Q: The target is the type III secretion system SseB-like protein from Kribbella.

Target sequence: MSEYLVAPMEEPDWVVSAEELAAALRERWPLARVGLGAVEGSSMLLEALIPLQPAPRELGVALSGTGQAVTLEPADLEAAAEFAVWFAGTLLPGRGIHLIEPGSMRSVEIVAGVSADEVRAGLT

Starting nanobody: QVQLVESGGGLVQAGGSLRLSCAASGFTISSGIWYWYRQAPGKEREWVAAILVVVGLIEYADSVKGRFTISRDNAKNTVYLQMNSLKPEDTAVYYCYVKGRGDYWGQGTQVTVSA

Predicted structure:
Amino acid sequence: MSEYLVAPMEEPDWVVSAEELAAALRERWPLARVGLGAVEGSSMLLEALIPLQPAPRELGVALSGTGQAVTLEPADLEAAAEFAVWFAGTLLPGRGIHLIEPGSMRSVEIVAGVSADEVRAGLT
Amino acid sequence: QVQLVESGGGLVQAGGSLRLSCAASGFTISSGIWYWYRQAPGKEREWVAAILVVVGLIEYADSVKGRFTISRDNAKNTVYLQMNSLKPEDTAVYYCYVKGRGDYWGQGTQVTVSA
Repeated sequence: MSEYLVAPMEEPDWVVSAEELAAALRERWPLARVGLGAVEGSSMLLEALIPLQPAPRELGVALSGTGQAVTLEPADLEAAAEFAVWFAGTLLPGRGIHLIEPGSMRSVEIVAGVSADEVRAGLT
Repeated sequence: QVQLVESGGGLVQAGGSLRLSCAASGFTISSGIWYWYRQAPGKEREWVAAILVVVGLIEYADSVKGRFTISRDNAKNTVYLQMNSLKPEDTAVYYCYVKGRGDYWGQGTQVTVSA
């Protein structure tokens, strides 16, 4: 319940730029704390913590070392679904990615034009 | 045509080991989420282990953590389930399943663990 993954199921031909993701995160969530390669000993290209409403909800974001997957922790499903739709539409338009719940390995494809509510329903 | 063929099942005593194989054709194991499921008589099919191959994410059901290991060999287009410290309650038909461009099931292989 507190962790989700945004990832492709097919070998991607793309890499998400950590710098572009950081800029997009700050634009979308001005209160986000974003670090680029910032944690010593971390293999992540980007880590962010986004305070959400209502407090004390938070969304943790980590871009993998390959630039091809994002871990969402801590996260609730509503936040994860909203992030996945925003992320796909903003950084990977027209690409095949999925929101995945690791504990159950259930998944939903993030198709063009999908709403966060539709994504959330696909995992509930 | 996609085919998943499981093998490696059999009869084994409690505490023993088996390695199941899922040989795939018509679908490369370099994509998708690959699962092992099992179904004991009179029970619903249950998830056992999974691998999301593109990112290397591996997850196990709590009942098998530390005893079972999922792995793959891309050159052989095969996914494996190494089962150690087997218990009678692990007795089931084990199925390989892939989710990706379509959903495909294998035919299953019987594992029987005697006391």

All structures and outcomes here come from comparing computed predictions, not from measurements.

Numbering each chain sequentially, the first binder mutant is V54->T with G100->Y. V54 rests against target M9 and E10, and G100 grazes M9. Gain, loss, or wash?

A: A predicted gain, making this the incumbent. T54 adds a hydrogen bond to the target's P8 backbone, while Y100 lies against M9 and hydrogen-bonds to E10. These additions probably outweigh a few contacts lost elsewhere.

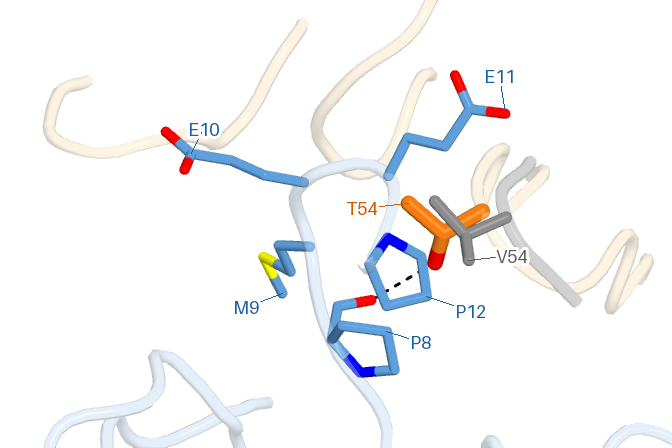
V54->T beside target P8, M9 and E10, with the old side chain gray, the new orange and the target blue. Each close-up shows one of several predicted models, with close polar atoms joined by dashes; the text goes by what most predictions agree on, which may be fewer bonds.

Q: T54 bonds to target P8, and L57 covers target P102 and M105. Is T54->A with L57->Y stronger than the incumbent?

A: No, predicted binding is equivalent, so the incumbent stays. A54 loses the bond and Y57 trades target M105 for L5, but new packing by binder L52 and V55 may compensate.

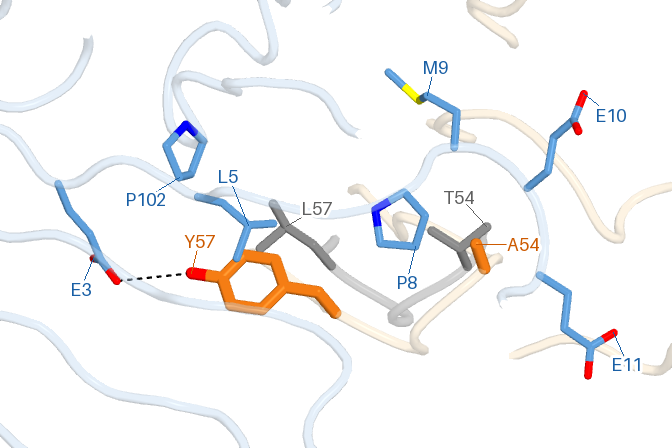
T54->A and L57->Y with target L5, P8 and P102.

Q: S30 brushes target E11, G32 pairs backbones with target M9, and L52 skims the nonpolar patch around it. Which way does binding move with S30->D, G32->L and L52->F?

A: Sharply downward in the prediction, with no reliable placement of the binder. Bulk at 32 or 52 may obstruct the backbone pairing.

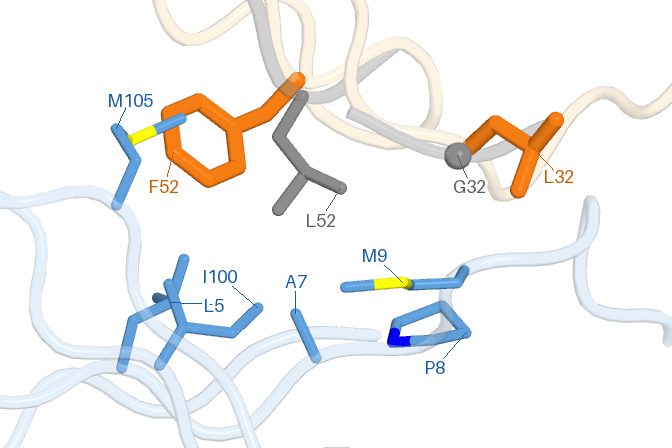
L52->F and G32->L overlaid on the earlier pose, near target M9, I100 and M105.

Q: A50 sits against target M105, and V55 lightly meets target L5, A7 and A69. Would A50->F with V55->M bind better or worse?

A: Far worse, as modelled. The pose is uncertain, but phenylalanine may not fit where alanine already reaches the target.

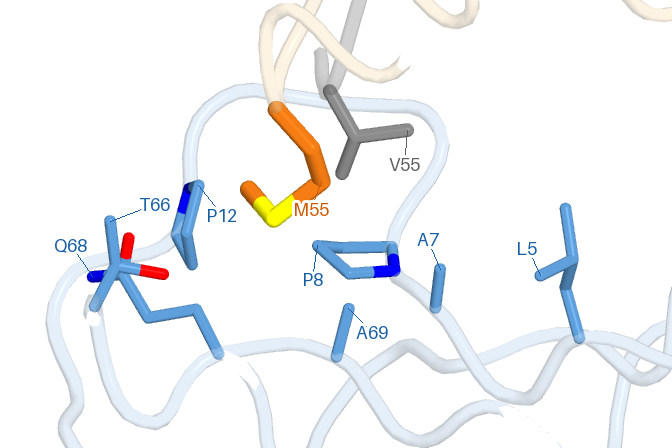
V55->M near target L5, A7 and A69.

Q: T54 and Y100 hydrogen-bond to target P8 and E10, respectively. Would T54->I with Y100->V help or hurt?

A: Hurt, by the prediction. No dependable structure emerges, though neither new side chain has the hydroxyl those bonds use.

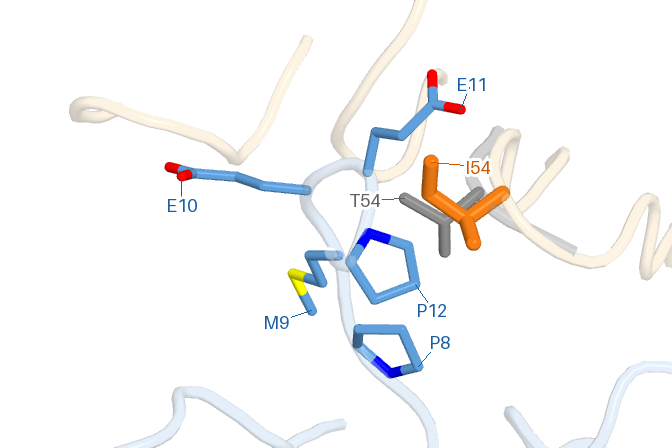
T54->I beside target P8, M9 and E10.

Q: K99 grazes target M9 and S107, while Y100 engages target M9 and E10. Should I prioritize K99->N with Y100->K?

A: No, expected binding falls steeply, and the geometry is unresolved. A positive charge near target E10 may be a poor substitute for the tyrosine ring.

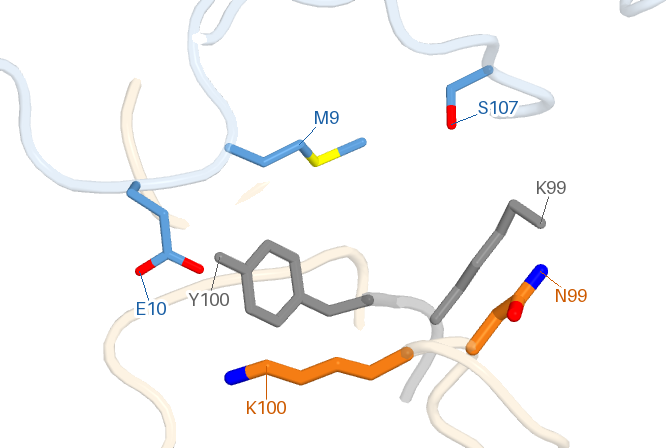
Y100->K and K99->N with target M9, E10 and S107.

Q: I33 contacts target M9, I51 skims target M105, and R101 forms a salt bridge with target E10. Quick check on I33->L, I51->L and R101->L: gain, loss, or wash?

A: A computed loss, without a trustworthy pose. Leucine at 101 cannot keep the salt bridge, which is one plausible cause.

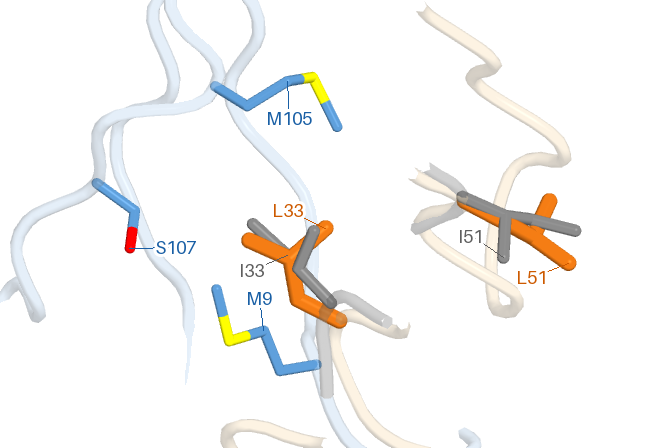
I33->L and I51->L near target M9 and M105.

Q: I51 only brushes target M105, while E59 lies against target P102 and M105. Is I51->Y with E59->M a stronger binder?

A: No, it is predicted to be weaker. The model cannot place it reliably, so contacts offer no explanation.

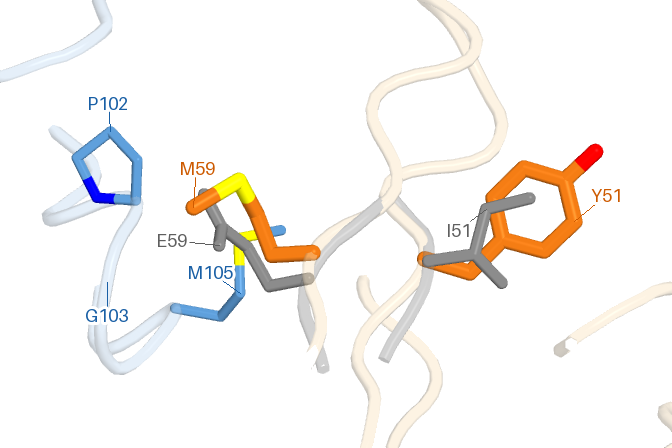
E59->M and I51->Y near target P102 and M105.

Q: With E59 on target P102 and M105, and R101 paired with target E10, which direction does E59->N with R101->K take binding?

A: Strongly upward in the prediction, and this becomes the incumbent. N59 hydrogen-bonds to the target's P102 backbone, and K101 keeps the salt bridge. Binder L52 now meets target I100, and K99 regains a bond to the target's S107 backbone. Asparagine can donate a hydrogen bond where glutamate cannot, a likely advantage, though lysine may contribute too.

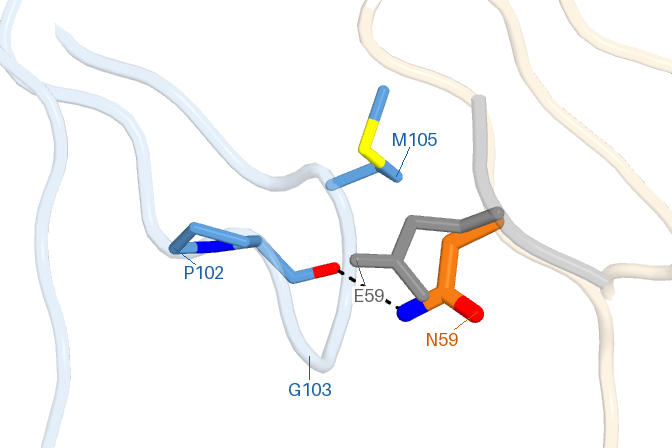
E59->N beside target P102, G103 and M105.

Q: I33 and Y100 both contact target M9, Y100 also bonds to E10, and V53 has no steady partner. Would I33->W, V53->T and Y100->S bind better or worse?

A: Much worse, as computed. W33 reaches target P8, H98 and I100, but S100 hardly engages and G32 loses its backbone bond. The large indole may wedge the backbones apart.

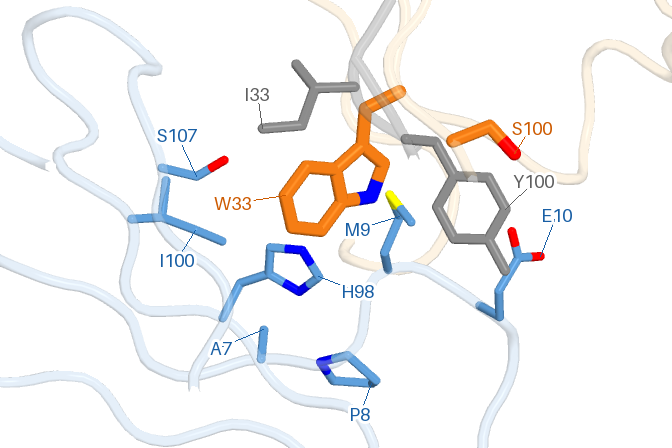
I33->W and Y100->S with target M9, E10, H98 and I100.

Q: S31 rests on target E10, while S30 and I51 graze target M9 and M105, respectively. Would S30->T, S31->N and I51->V help or hurt?

A: Help, the model predicts, and all three join the incumbent. N31 and V51 keep similar contacts, T30 has no steady one, and binder K99 gains a bond to the target's S107 side chain. The mutated residues' own contacts don't explain the gain, which may be indirect.

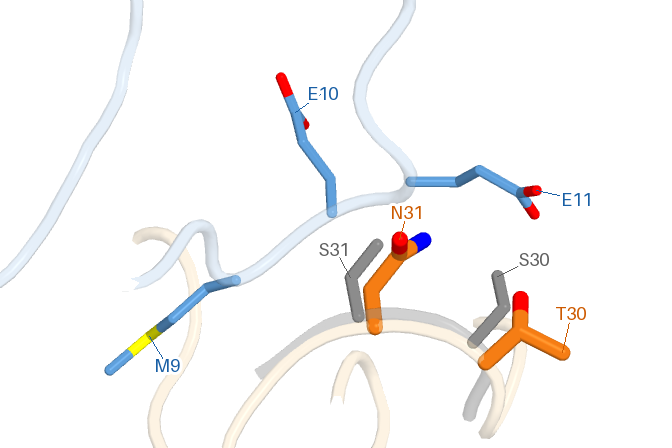
S31->N and S30->T near target M9, E10 and E11.

Q: Y35 bonds to the target's M105 backbone, L57 covers target P102 and M105, and Y100 bonds to target E10. Should I prioritize Y35->T, L57->K and Y100->F?

A: No, predicted binding drops heavily. K57 gains a salt bridge to target E3, but T35 disengages and F100 keeps only its packing. Losing both tyrosine hydrogen bonds probably costs more than the bridge returns.

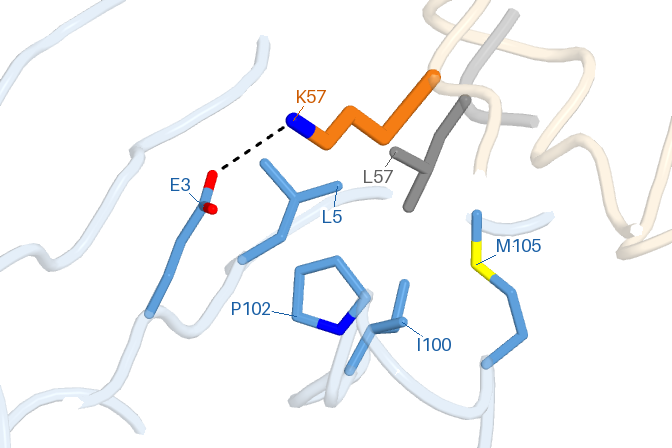
L57->K with target E3, L5, P102 and M105.

Q: L57 lies on target P102 and M105, while K99 and Y100 bond to target S107 and E10. Are L57->V, K99->M and Y100->K together a gain, loss, or wash?

A: A large predicted loss, with no settled pose. Removing the amine at 99 and the ring at 100 may undo CDR3's hold.

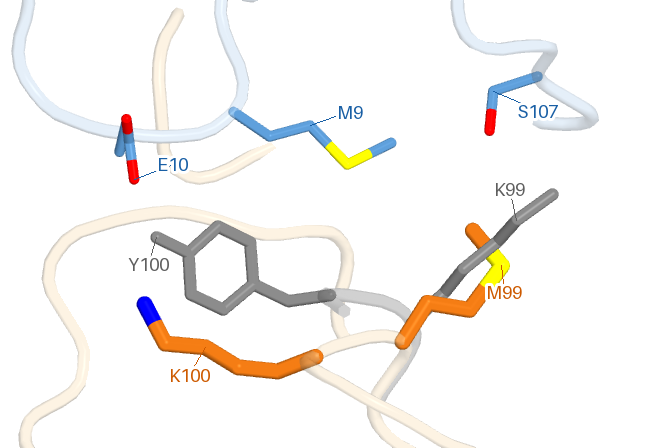
K99->M and Y100->K overlaid on the earlier pose, near target M9, E10 and S107.

Q: V51 skims target M105, and T54 bonds to the target's P8 backbone. Is V51->F with T54->I stronger than the incumbent?

A: No, weaker in the model. F51 adds no contact, I54 reaches target E11 but loses the bond, and binder L52 leaves target I100. Since the earlier alanine mutant loses that bond without a net penalty, added bulk may matter here.

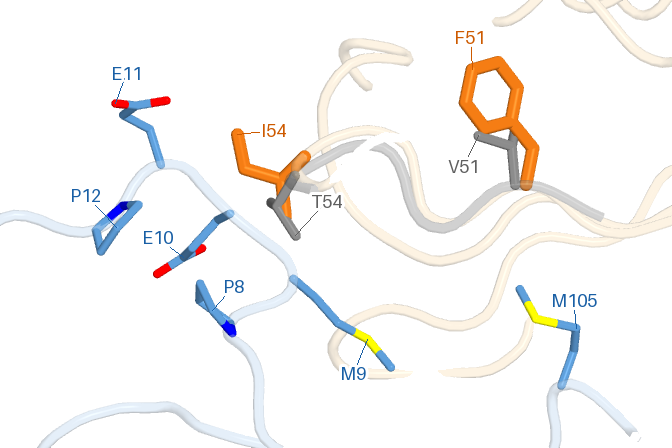
T54->I and V51->F with target P8, E11 and M105.

Q: N31 touches target E10, and L57 spans target P102 and M105. Which way does binding go with N31->R and L57->W?

A: Far downward, as predicted. R31 forms no salt bridge, and W57 trades target M105 for L5. Tyrosine makes that trade too, but here binder N59 and K99 also lose their bonds to the target backbone, suggesting a wider disturbance.

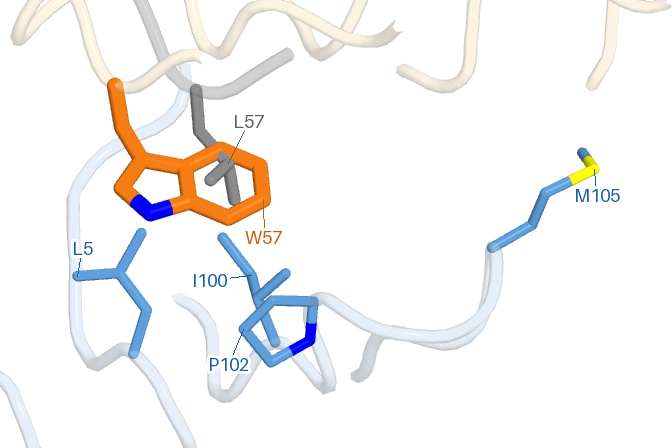
L57->W among target L5, I100, P102 and M105.

Q: N59 bonds to target P102, and Y100 holds target M9 and E10. Would reverting both, N59->E and Y100->G, bind better or worse?

A: Far worse, by the prediction. E59 still packs but lacks the backbone bond, and G100 scarcely reaches target M9. This supports the pair's importance without separating their shares.

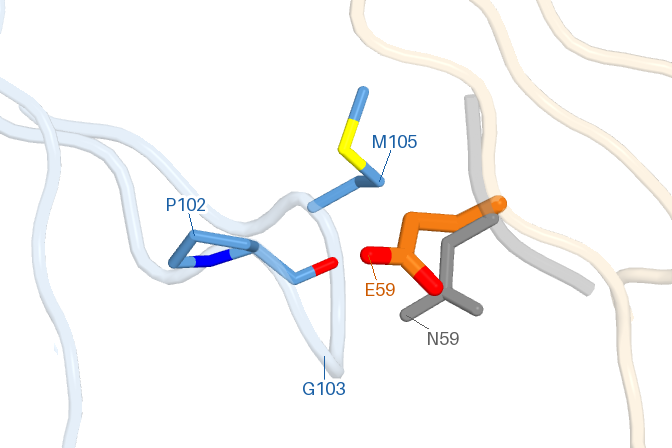
N59->E beside target P102, G103 and M105.

Q: G32 pairs with the target's M9 backbone, and L57 contacts target P102 and M105. Would G32->A with L57->F help or hurt?

A: Hurt badly, as modelled, leaving the pose uncertain. A ring at 57 is tolerated in the tyrosine mutant, so suspicion falls on 32, where even a methyl may crowd the pairing.

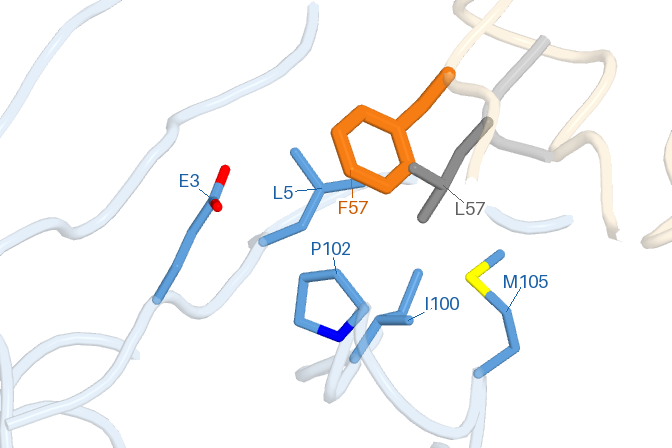
L57->F near target L5, P102 and M105.

Q: G32 and Y100 both engage target M9, and Y100 also bonds to E10. Should I prioritize G32->S with Y100->R?

A: No, expected binding falls greatly. There is no reliable structure to inspect, but crowding at 32 and lost aromatic packing at 100 are both plausible.

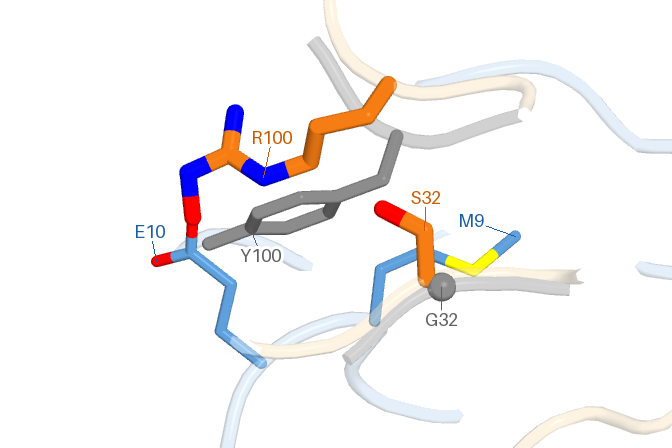
Y100->R and G32->S beside target M9 and E10.

Q: V51 brushes target M105, while N59 and K99 bond to target P102 and S107. Quick check on V51->M, N59->V and K99->S: gain, loss, or wash?

A: A large computed loss. V59 merely rests on target P102, and M51 and S99 make no lasting contact. The missing hydrogen bonds are the likely cause.

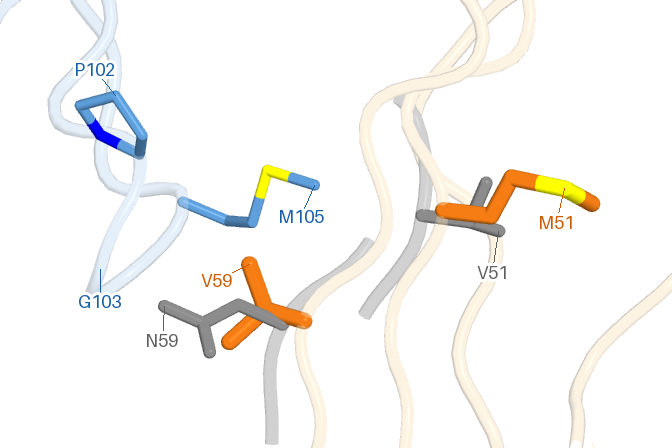
N59->V and V51->M near target P102 and M105.

Q: Which design comes out best overall?

A: The incumbent carrying S30->T, S31->N, I51->V, V54->T, E59->N, G100->Y and R101->K. It is predicted to bind far better than the start, with a confidently modelled interface.

Final sequence: QVQLVESGGGLVQAGGSLRLSCAASGFTITNGIWYWYRQAPGKEREWVAAVLVTVGLINYADSVKGRFTISRDNAKNTVYLQMNSLKPEDTAVYYCYVKYKGDYWGQGTQVTVSA

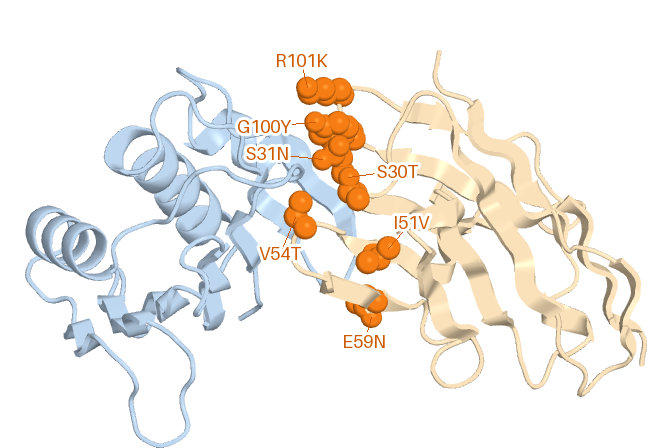
The final complex, with the target pale blue, the binder pale orange and side chains that differ from the start as orange spheres.

Q: What does this target want from a binder?

A: The predictions favor hydrogen bonds and compact packing around two target methionines. At target P8 to E10, that means binder G32 for backbone pairing, I33 against M9, a small hydroxyl side chain at 54, tyrosine at 100 and a positive charge at 101. At target P102 to S107, it means hydrogen-bond donors at binder Y35, N59 and K99, with modest nonpolar residues at 50, 52 and 57 covering target I100, P102 and M105.

They disfavor any side chain at binder position 32, large rings at 33, 50, 51 or 52, replacing Y100, and removing the donors. Because every mutant combines mutations, each single-position preference remains an inference.